Mutants of a minibinder against Tail protein

The target is Tail protein: MILTAIQGDTLDLLIYRHYGSTAGLVELALAYNPQLAEMPVLPIGQQVEMPDIDRRAAPISKETVSLWD

The starting minibinder is: SPEMMREFQYFFAKLLAGLEEIVEAWGRENGESEEAVQRLMIRLIPEFRRVALDLFAQGVSKEEIVRRVTAVVKRRLQ

Modelled complex:
Amino acid sequence: MILTAIQGDTLDLLIYRHYGSTAGLVELALAYNPQLAEMPVLPIGQQVEMPDIDRRAAPISKETVSLWD
Amino acid sequence: SPEMMREFQYFFAKLLAGLEEIVEAWGRENGESEEAVQRLMIRLIPEFRRVALDLFAQGVSKEEIVRRVTAVVKRRLQ
Repeated sequence: MILTAIQGDTLDLLIYRHYGSTAGLVELALAYNPQLAEMPVLPIGQQVEMPDIDRRAAPISKETVSLWD
Repeated sequence: SPEMMREFQYFFAKLLAGLEEIVEAWGRENGESEEAVQRLMIRLIPEFRRVALDLFAQGVSKEEIVRRVTAVVKRRLQ
């Protein structure tokens, strides 16, 4: 699927607006769109390719949990 | 630098997932709808990002950044 950036979007914000969650999804977006890793603010209209996924099945890494411990 | 930004983006992705859990728990405790929590997160994410990036660029450890940004989140929820 293709997500499209609006004014002021960063990748994490775009992902959150679309999915209502970012756990593992920002990392997935960076894997599918590696050029975005260096782009702090996305241009308006930037297309972001995401695999078709069930958001409940999105991976949640153990590293996320340890960051909060 | 581009390398710093790439490393920050992966770090912030993990940090943000944890902050979402805090704000969502706050919403449940205070009877806020899922939609209201999501709208709040959309407003807060740029602030969380700015604070985290400033500290990261200063060389502050990831553990300390987590601690400081968590404190900011909790203050904003009061």

Nothing here was measured; every structure and outcome is a computed prediction.

The binder's Arg49, on helix 2, touches target Thr10, forms a salt bridge with Asp12 and hydrogen-bonds to the Pro40 backbone. Is R49H predicted to raise binding?

Result: It isn't; binding is flat, and the starting design remains the incumbent, the best so far. His49 rests against target Thr10 and Pro40 without the polar bonds. New packing nearby, including binder Leu53 on target Pro40, may compensate.

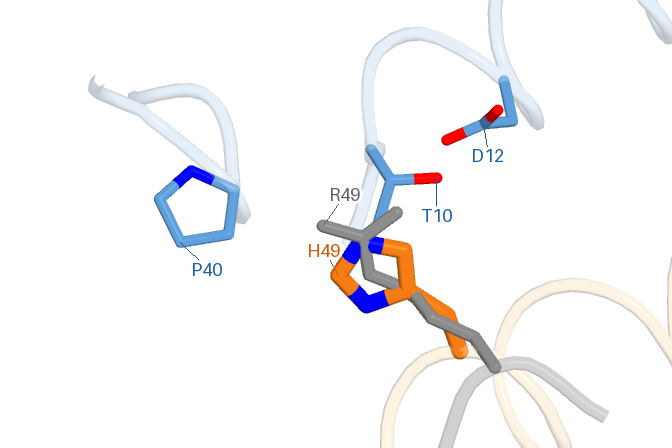
R49H, with the old side chain gray, the new one orange, and target Thr10, Asp12 and Pro40 blue. In every panel, a dashed line is a polar contact in that particular model; some don't hold up in repeat predictions, and the text doesn't count them.

On binder helix 1, Glu20 lies against target Tyr16, Ser21 and Thr22 and hydrogen-bonds to Thr22. With E20L, does the binder hold on any differently?

Result: Not really; the predicted hold is about the same, and the incumbent stays. Leu20 keeps the packing without the hydrogen bonds, suggesting that those bonds are dispensable.

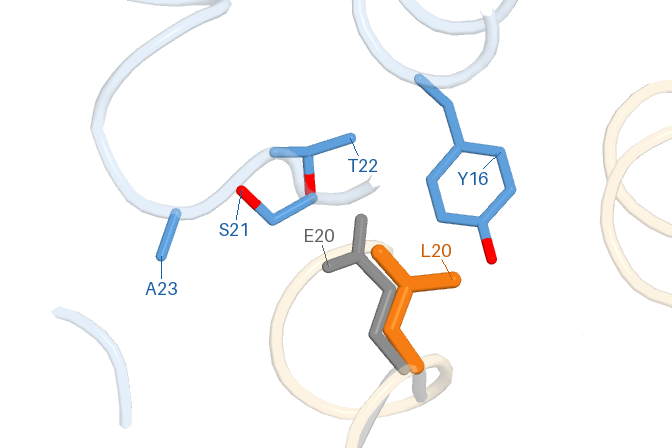
E20L beside target Tyr16, Ser21 and Thr22.

Met5, early in binder helix 1, contacts target Glu38 and Pro40. Does binding rise after M5I?

Result: Yes, predicted binding rises, and this mutant becomes the incumbent. Ile5 touches the same residues, so its contacts do not explain the gain. A stiffer, branched side chain may sit more snugly against the proline ring.

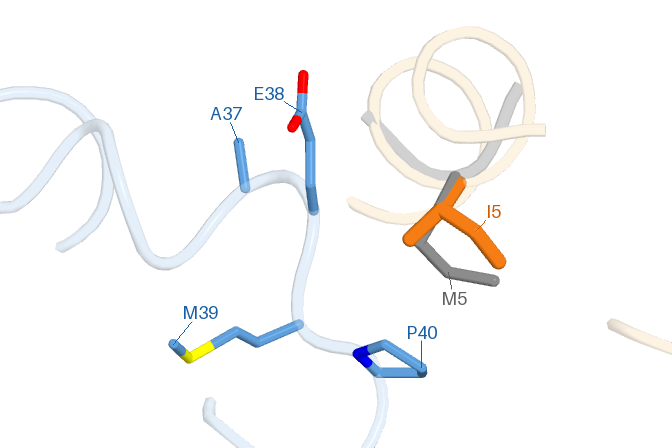
M5I beside target Glu38 and Pro40.

Binder Ala13 touches target Val26, binder Leu19 touches target Trp68, and binder Arg49 bridges to target Asp12. Will A13K, L19S and R49M together let the binder engage more strongly?

Result: No, far less strongly in the model, which finds no reliable placement for the binder. Crowding at position 13, lost hydrophobic contact or the missing charge at 49 could each contribute. The swaps are dropped.

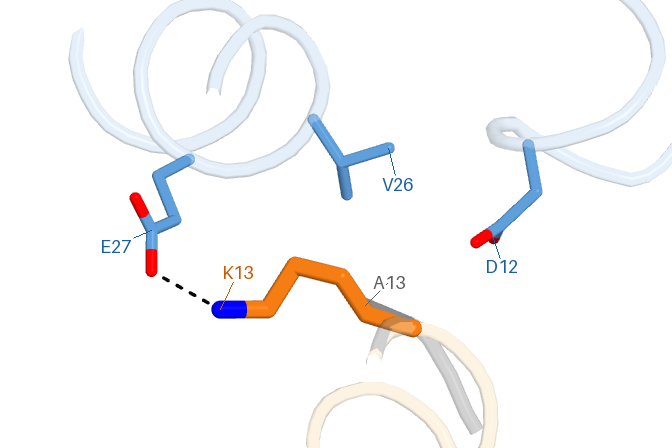
A13K with target Asp12, Val26 and Glu27.

Lys14 of binder helix 1 contacts target Glu63, Thr64 and Leu67, with a salt bridge to Glu63. Does K14P raise binding?

Result: It doesn't; computed binding is flat, and the incumbent stands. Pro14 only grazes target Glu27, and binder Leu15 and Val66 leave target Trp68. Contacts with this end of the target seem to add little.

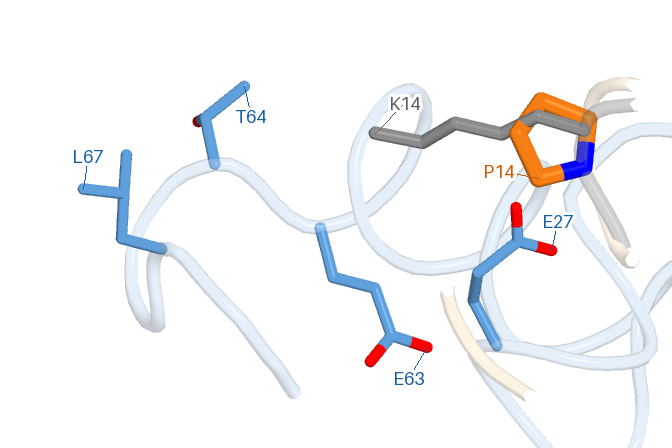
K14P with target Glu27, Glu63, Thr64 and Leu67.

Binder Ile5 sits on target Glu38 and Pro40, while the binder's Glu32 (loop) and Lys74 (helix 3) make no lasting target contact. Do I5M, E32I and K74E change the hold?

Result: Yes, the mutant is predicted to lose hold and is discarded. Met5 keeps the same partners, but binder Gln9 loses its hydrogen bond to the target Met39 backbone. Undoing M5I is a plausible cause, though the other swaps may contribute.

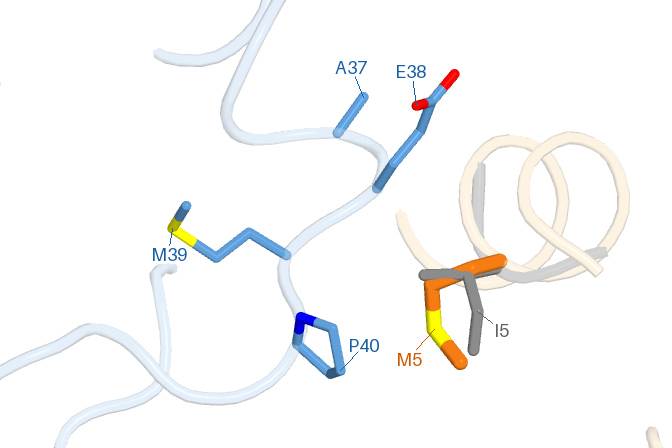
I5M beside target Glu38 and Pro40.

Binder Arg49 still touches target Thr10 and bonds to Asp12 and the Pro40 backbone. Does binding rise after R49K?

Result: Yes, modelled binding rises, making this the incumbent. Lys49 keeps arginine's interactions and also packs against target Asp12 and Pro40. Binder Ile45 and Pro46 gain contact with target Asp12 and Leu13, respectively. The slimmer cation probably lets helix 2 settle closer.

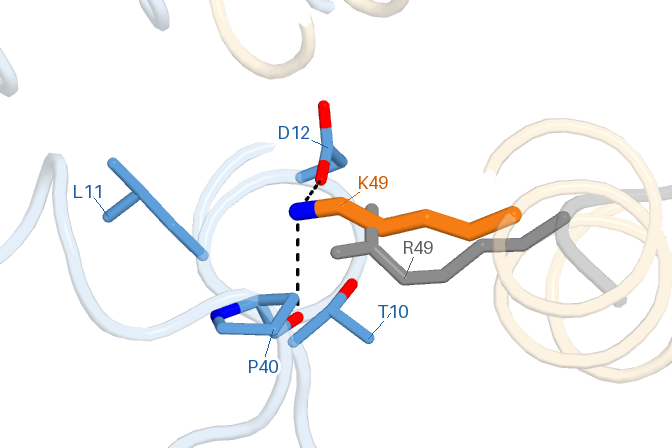
R49K among target Thr10, Asp12 and Pro40.

Binder Gln9, on helix 1, hydrogen-bonds to the backbone of target Leu36, Ala37 and Met39. Binder Leu16 touches target Asp12 and Thr22, and binder Pro46 touches target Leu13. Will Q9F, L16T and P46V strengthen engagement?

Result: No, predicted engagement is far weaker, with no dependable bound arrangement, and the incumbent stays. Phenylalanine cannot make glutamine's hydrogen bonds, a possible cause that cannot be separated from the other swaps.

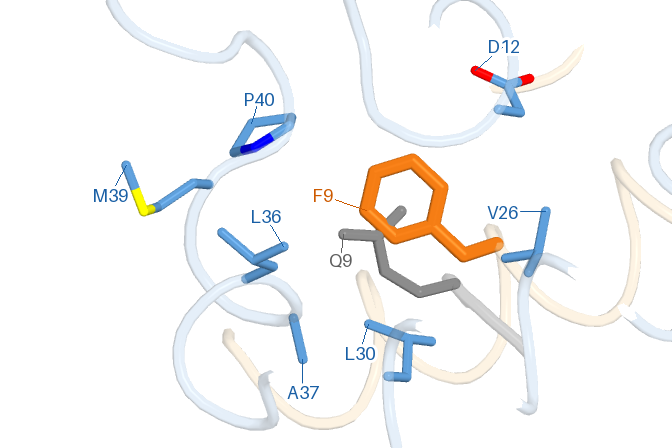
Q9F with target Leu36, Ala37 and Met39.

Gln38, on binder helix 2, leans on target Tyr16. Is Q38R expected to raise binding?

Result: It isn't; binding is flat, so Gln38 stays. Arg38 instead touches target Arg17 and hydrogen-bonds to its backbone, apparently an even trade.

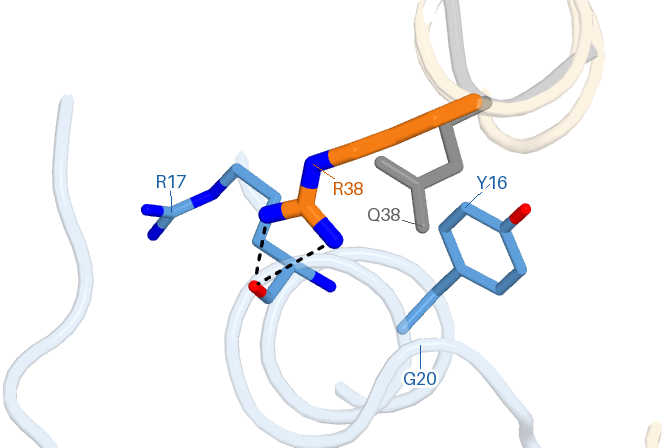
Q38R near target Tyr16, Arg17 and Gly20.

Val51, also on binder helix 2, has no consistent contact with the target. With V51I, does the binder hold on any differently?

Result: Not really; the computed hold is much as before, and the swap is not kept. Ile51 also stays off the target, which probably explains the indifference.

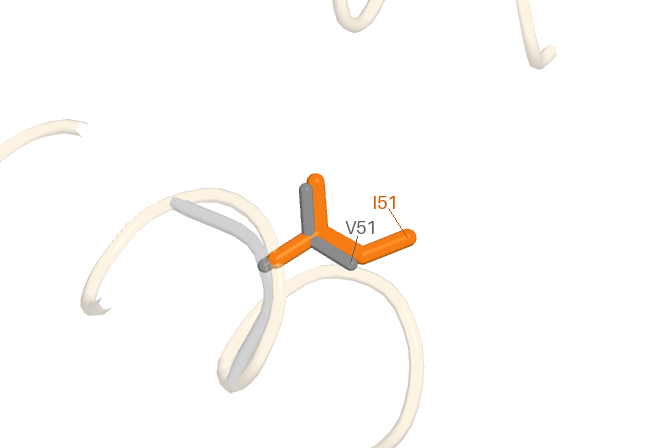
V51I, with no target residue close enough to draw.

Binder Lys49 spans target Thr10, Asp12 and Pro40. Does binding rise after K49T?

Result: No, predicted binding falls steeply, and lysine stays. Thr49 touches only target Thr10. Short and uncharged, it seems unable to pair with the target's Asp12 or reach its Pro40.

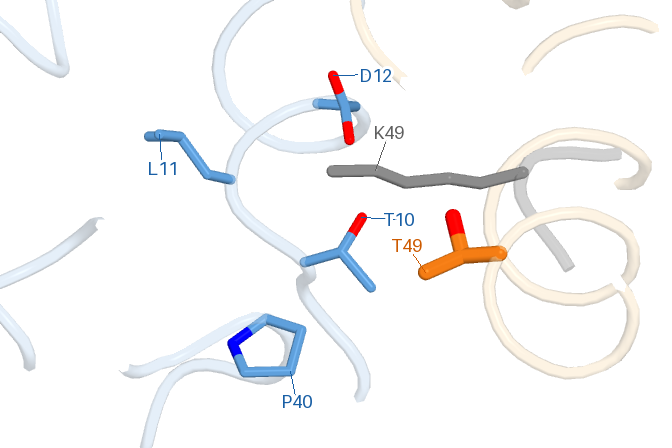
K49T among target Thr10, Asp12 and Pro40.

Ile45, on binder helix 2, nestles against target Asp12, Leu13 and Tyr16. Will I45W let the binder engage more strongly?

Result: No, far less strongly by prediction, and the swap is dropped. Trp45 adds a hydrogen bond to target Asp12 and contact with Thr22, but binder Pro46 leaves target Leu13, and binder Lys49 and Leu53 stop packing against target Pro40. The large ring probably props helix 2 away.

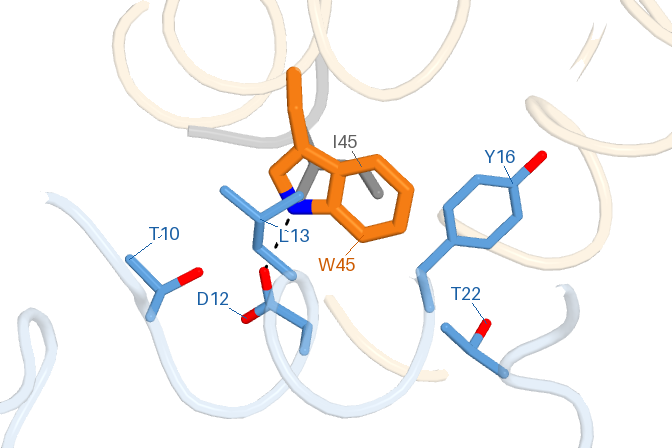
I45W with target Asp12, Leu13, Tyr16 and Thr22.

Binder Ile5 and Leu53 both touch target Pro40, and binder Glu20 lies along target Tyr16, Ser21 and Thr22. Do I5T, E20D and L53F change the hold?

Result: Yes, the modelled hold is much weaker, and the incumbent stands. Thr5 keeps its partners, Asp20 hydrogen-bonds to target Thr22 but loses the packing, and Phe53 has no stable target contact. Binder Gln9 also loses its bond to target Leu36. No single swap can be blamed.

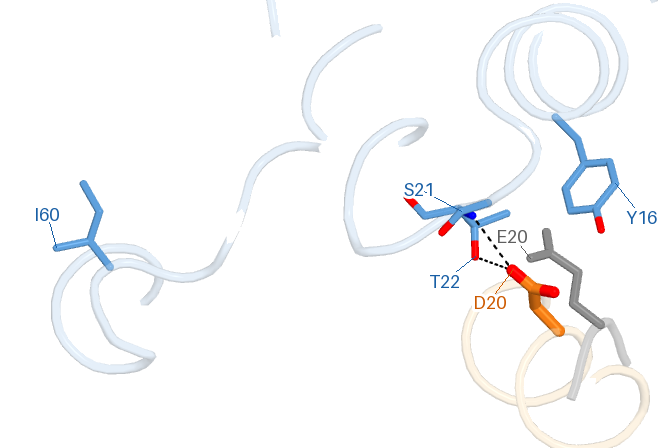
E20D near target Tyr16, Ser21 and Thr22.

Binder Arg6 touches target Ala37 and forms a salt bridge with Glu38, while binder Glu20 and Gln38 both meet target Tyr16. Do R6M, E20R and Q38Y raise binding?

Result: They don't; they sharply lower predicted binding and are discarded. The binder docks differently: Met6 is off the target, Arg20 meets target Ala31 and Tyr32, and Tyr38 meets target Leu28, Pro51, Ile53 and Asp54. The altered charges may disfavor the original placement.

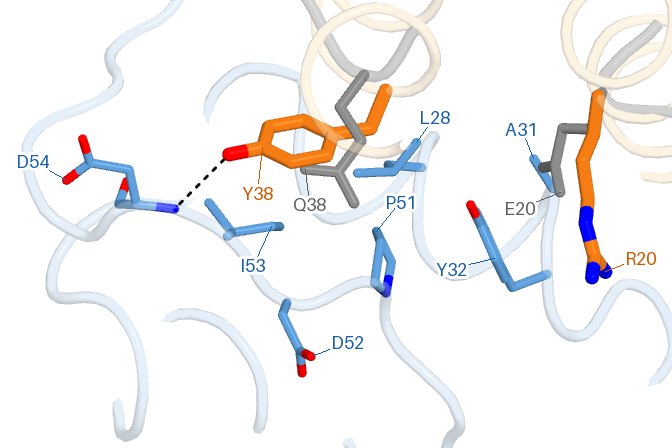
E20R and Q38Y, with the old binder laid onto the new pose, near target Leu28, Ala31, Tyr32, Pro51 and Ile53.

Binder Lys49 pairs its charge with target Asp12 while contacting Thr10 and Pro40. Does binding rise after K49Y?

Result: No, computed binding falls, and lysine stays. Tyr49 keeps the packing and the bond to the target Pro40 backbone, but the salt bridge goes, and binder Leu53 leaves Pro40. Its longer reach may explain why tyrosine costs less than threonine.

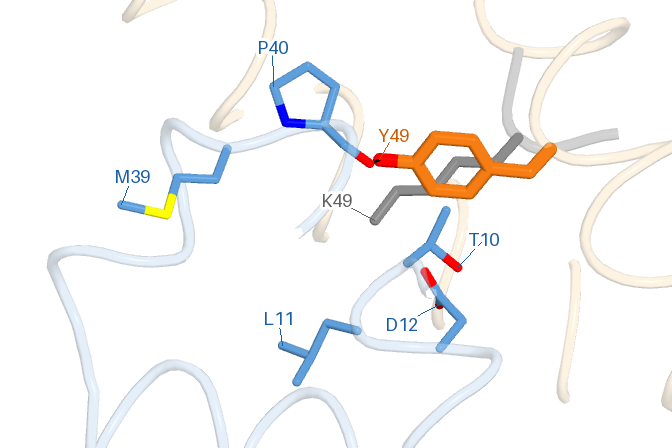
K49Y among target Thr10, Asp12 and Pro40.

Binder Pro2 touches target Glu38, binder Lys14 now only brushes target Glu27 and Trp68, and Val73 on binder helix 3 has no lasting target contact. Will P2R, K14P and V73L strengthen engagement?

Result: Yes, predicted engagement is stronger, and this mutant becomes the incumbent. Arg2 rests on target Glu38, Pro14 grazes target Glu27, and Leu73 stays off the interface. A positive charge near Glu38 might help, but the contacts do not explain the gain or single out a swap.

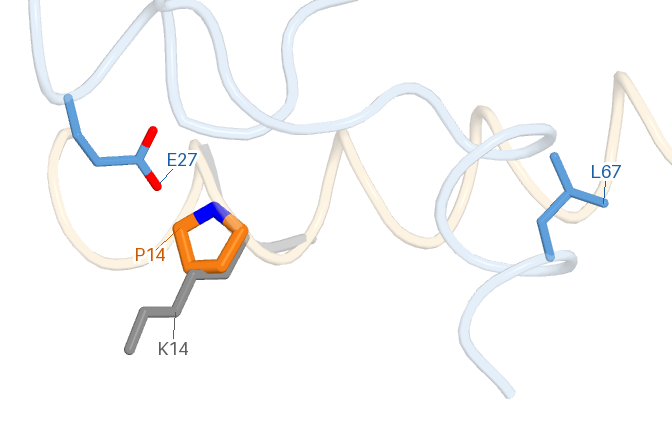
K14P with target Glu27 and Leu67.

In this incumbent, binder Lys49 still fits against target Thr10, Asp12 and Pro40. Does K49R raise binding?

Result: It doesn't; it lowers predicted binding and is dropped. Arg49 retains the salt bridge and backbone hydrogen bond but loses packing against target Asp12 and Pro40. As with R49K, shape appears to matter alongside charge.

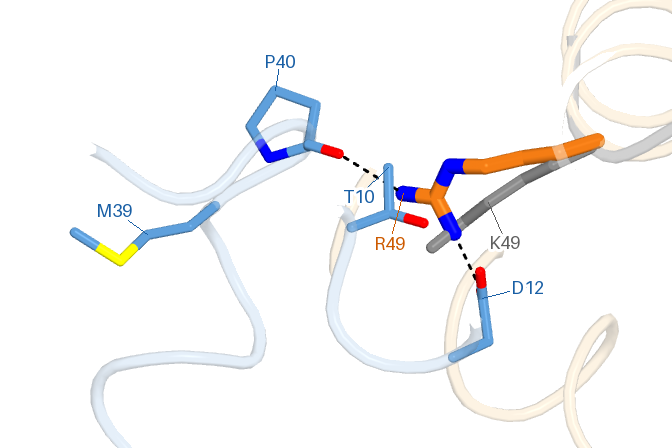
K49R, with the old binder laid onto the new pose, near target Thr10, Asp12 and Pro40.

Binder Ile45 makes nonpolar contact with target Asp12, Leu13 and Tyr16. With I45Q, does the binder hold on any differently?

Result: Yes, it loses much of its predicted hold, so isoleucine stays. Gln45 hydrogen-bonds to the target Asp12 backbone but leaves Tyr16, and binder Pro46, Lys49 and Leu53 lose the same packing as with I45W. A compact hydrophobic side chain seems to seat this helix best.

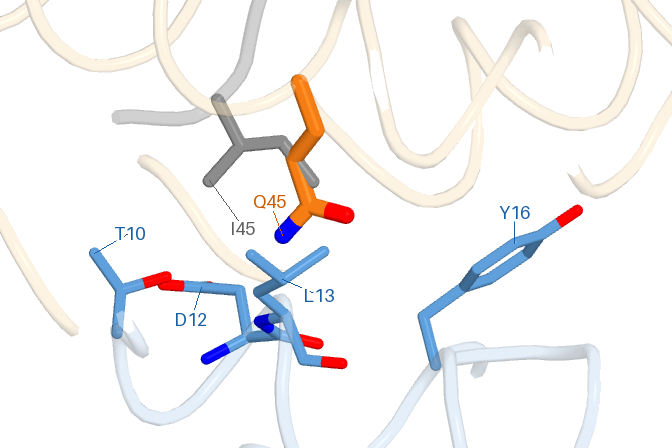
I45Q with target Asp12, Leu13 and Tyr16.

Binder Ile5 touches target Glu38 and Pro40, binder Gln9 bonds to the nearby target backbone, and binder Ala13 meets target Val26 and Glu27. Does binding rise after I5F, Q9M and A13G?

Result: No, modelled binding falls steeply, and the swaps are dropped. Phe5 spreads over target Ala37 through Pro40, Met9 trades the hydrogen bonds for contact with target Leu11, and Gly13 hardly reaches the target. Binder Lys49 and Leu53 also lose target Pro40. The missing backbone bonds probably matter, though no swap is isolated.

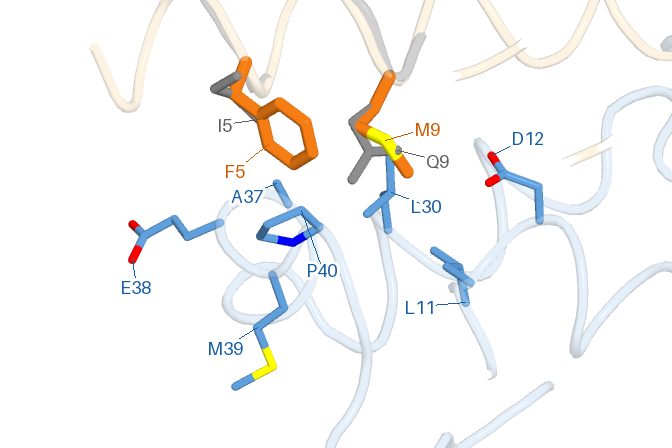
Q9M and I5F, with the old binder laid onto the new pose, near target Leu11, Ala37, Glu38, Met39 and Pro40.

The best design carries P2R, M5I, K14P, R49K and V73L, and is predicted to bind far better than the start: SREMIREFQYFFAPLLAGLEEIVEAWGRENGESEEAVQRLMIRLIPEFKRVALDLFAQGVSKEEIVRRVTAVLKRRLQ

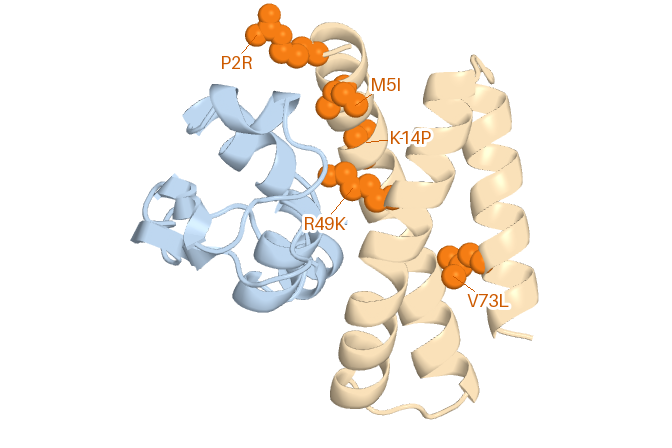
The final complex, target pale blue and binder pale orange, with side chains that differ from the start as orange spheres.

What does this target want from a binder? The predictions favor helices 1 and 2 seated closely around target Asp12, Leu13, Tyr16 and the stretch from Leu36 to Pro40. At binder position 49 they favor lysine, which combines a salt bridge to target Asp12 with packing and a backbone hydrogen bond at Pro40. They prefer isoleucine at binder position 45, against target Leu13 and Tyr16, and isoleucine over methionine at position 5.

Binder Gln9 on the target backbone, Arg6 beside target Glu38, and the binder's small Ala13 and hydrophobic Leu16 also look worth keeping, though they were changed only in combinations. P2R, K14P and V73L are supported only as a group. Binder positions 20, 38 and 51 each tolerate the single swap tried.

The predictions disfavor a short side chain at binder position 49 and a bulky or polar one at 45, where a new hydrogen bond does not appear to repay the packing lost around it.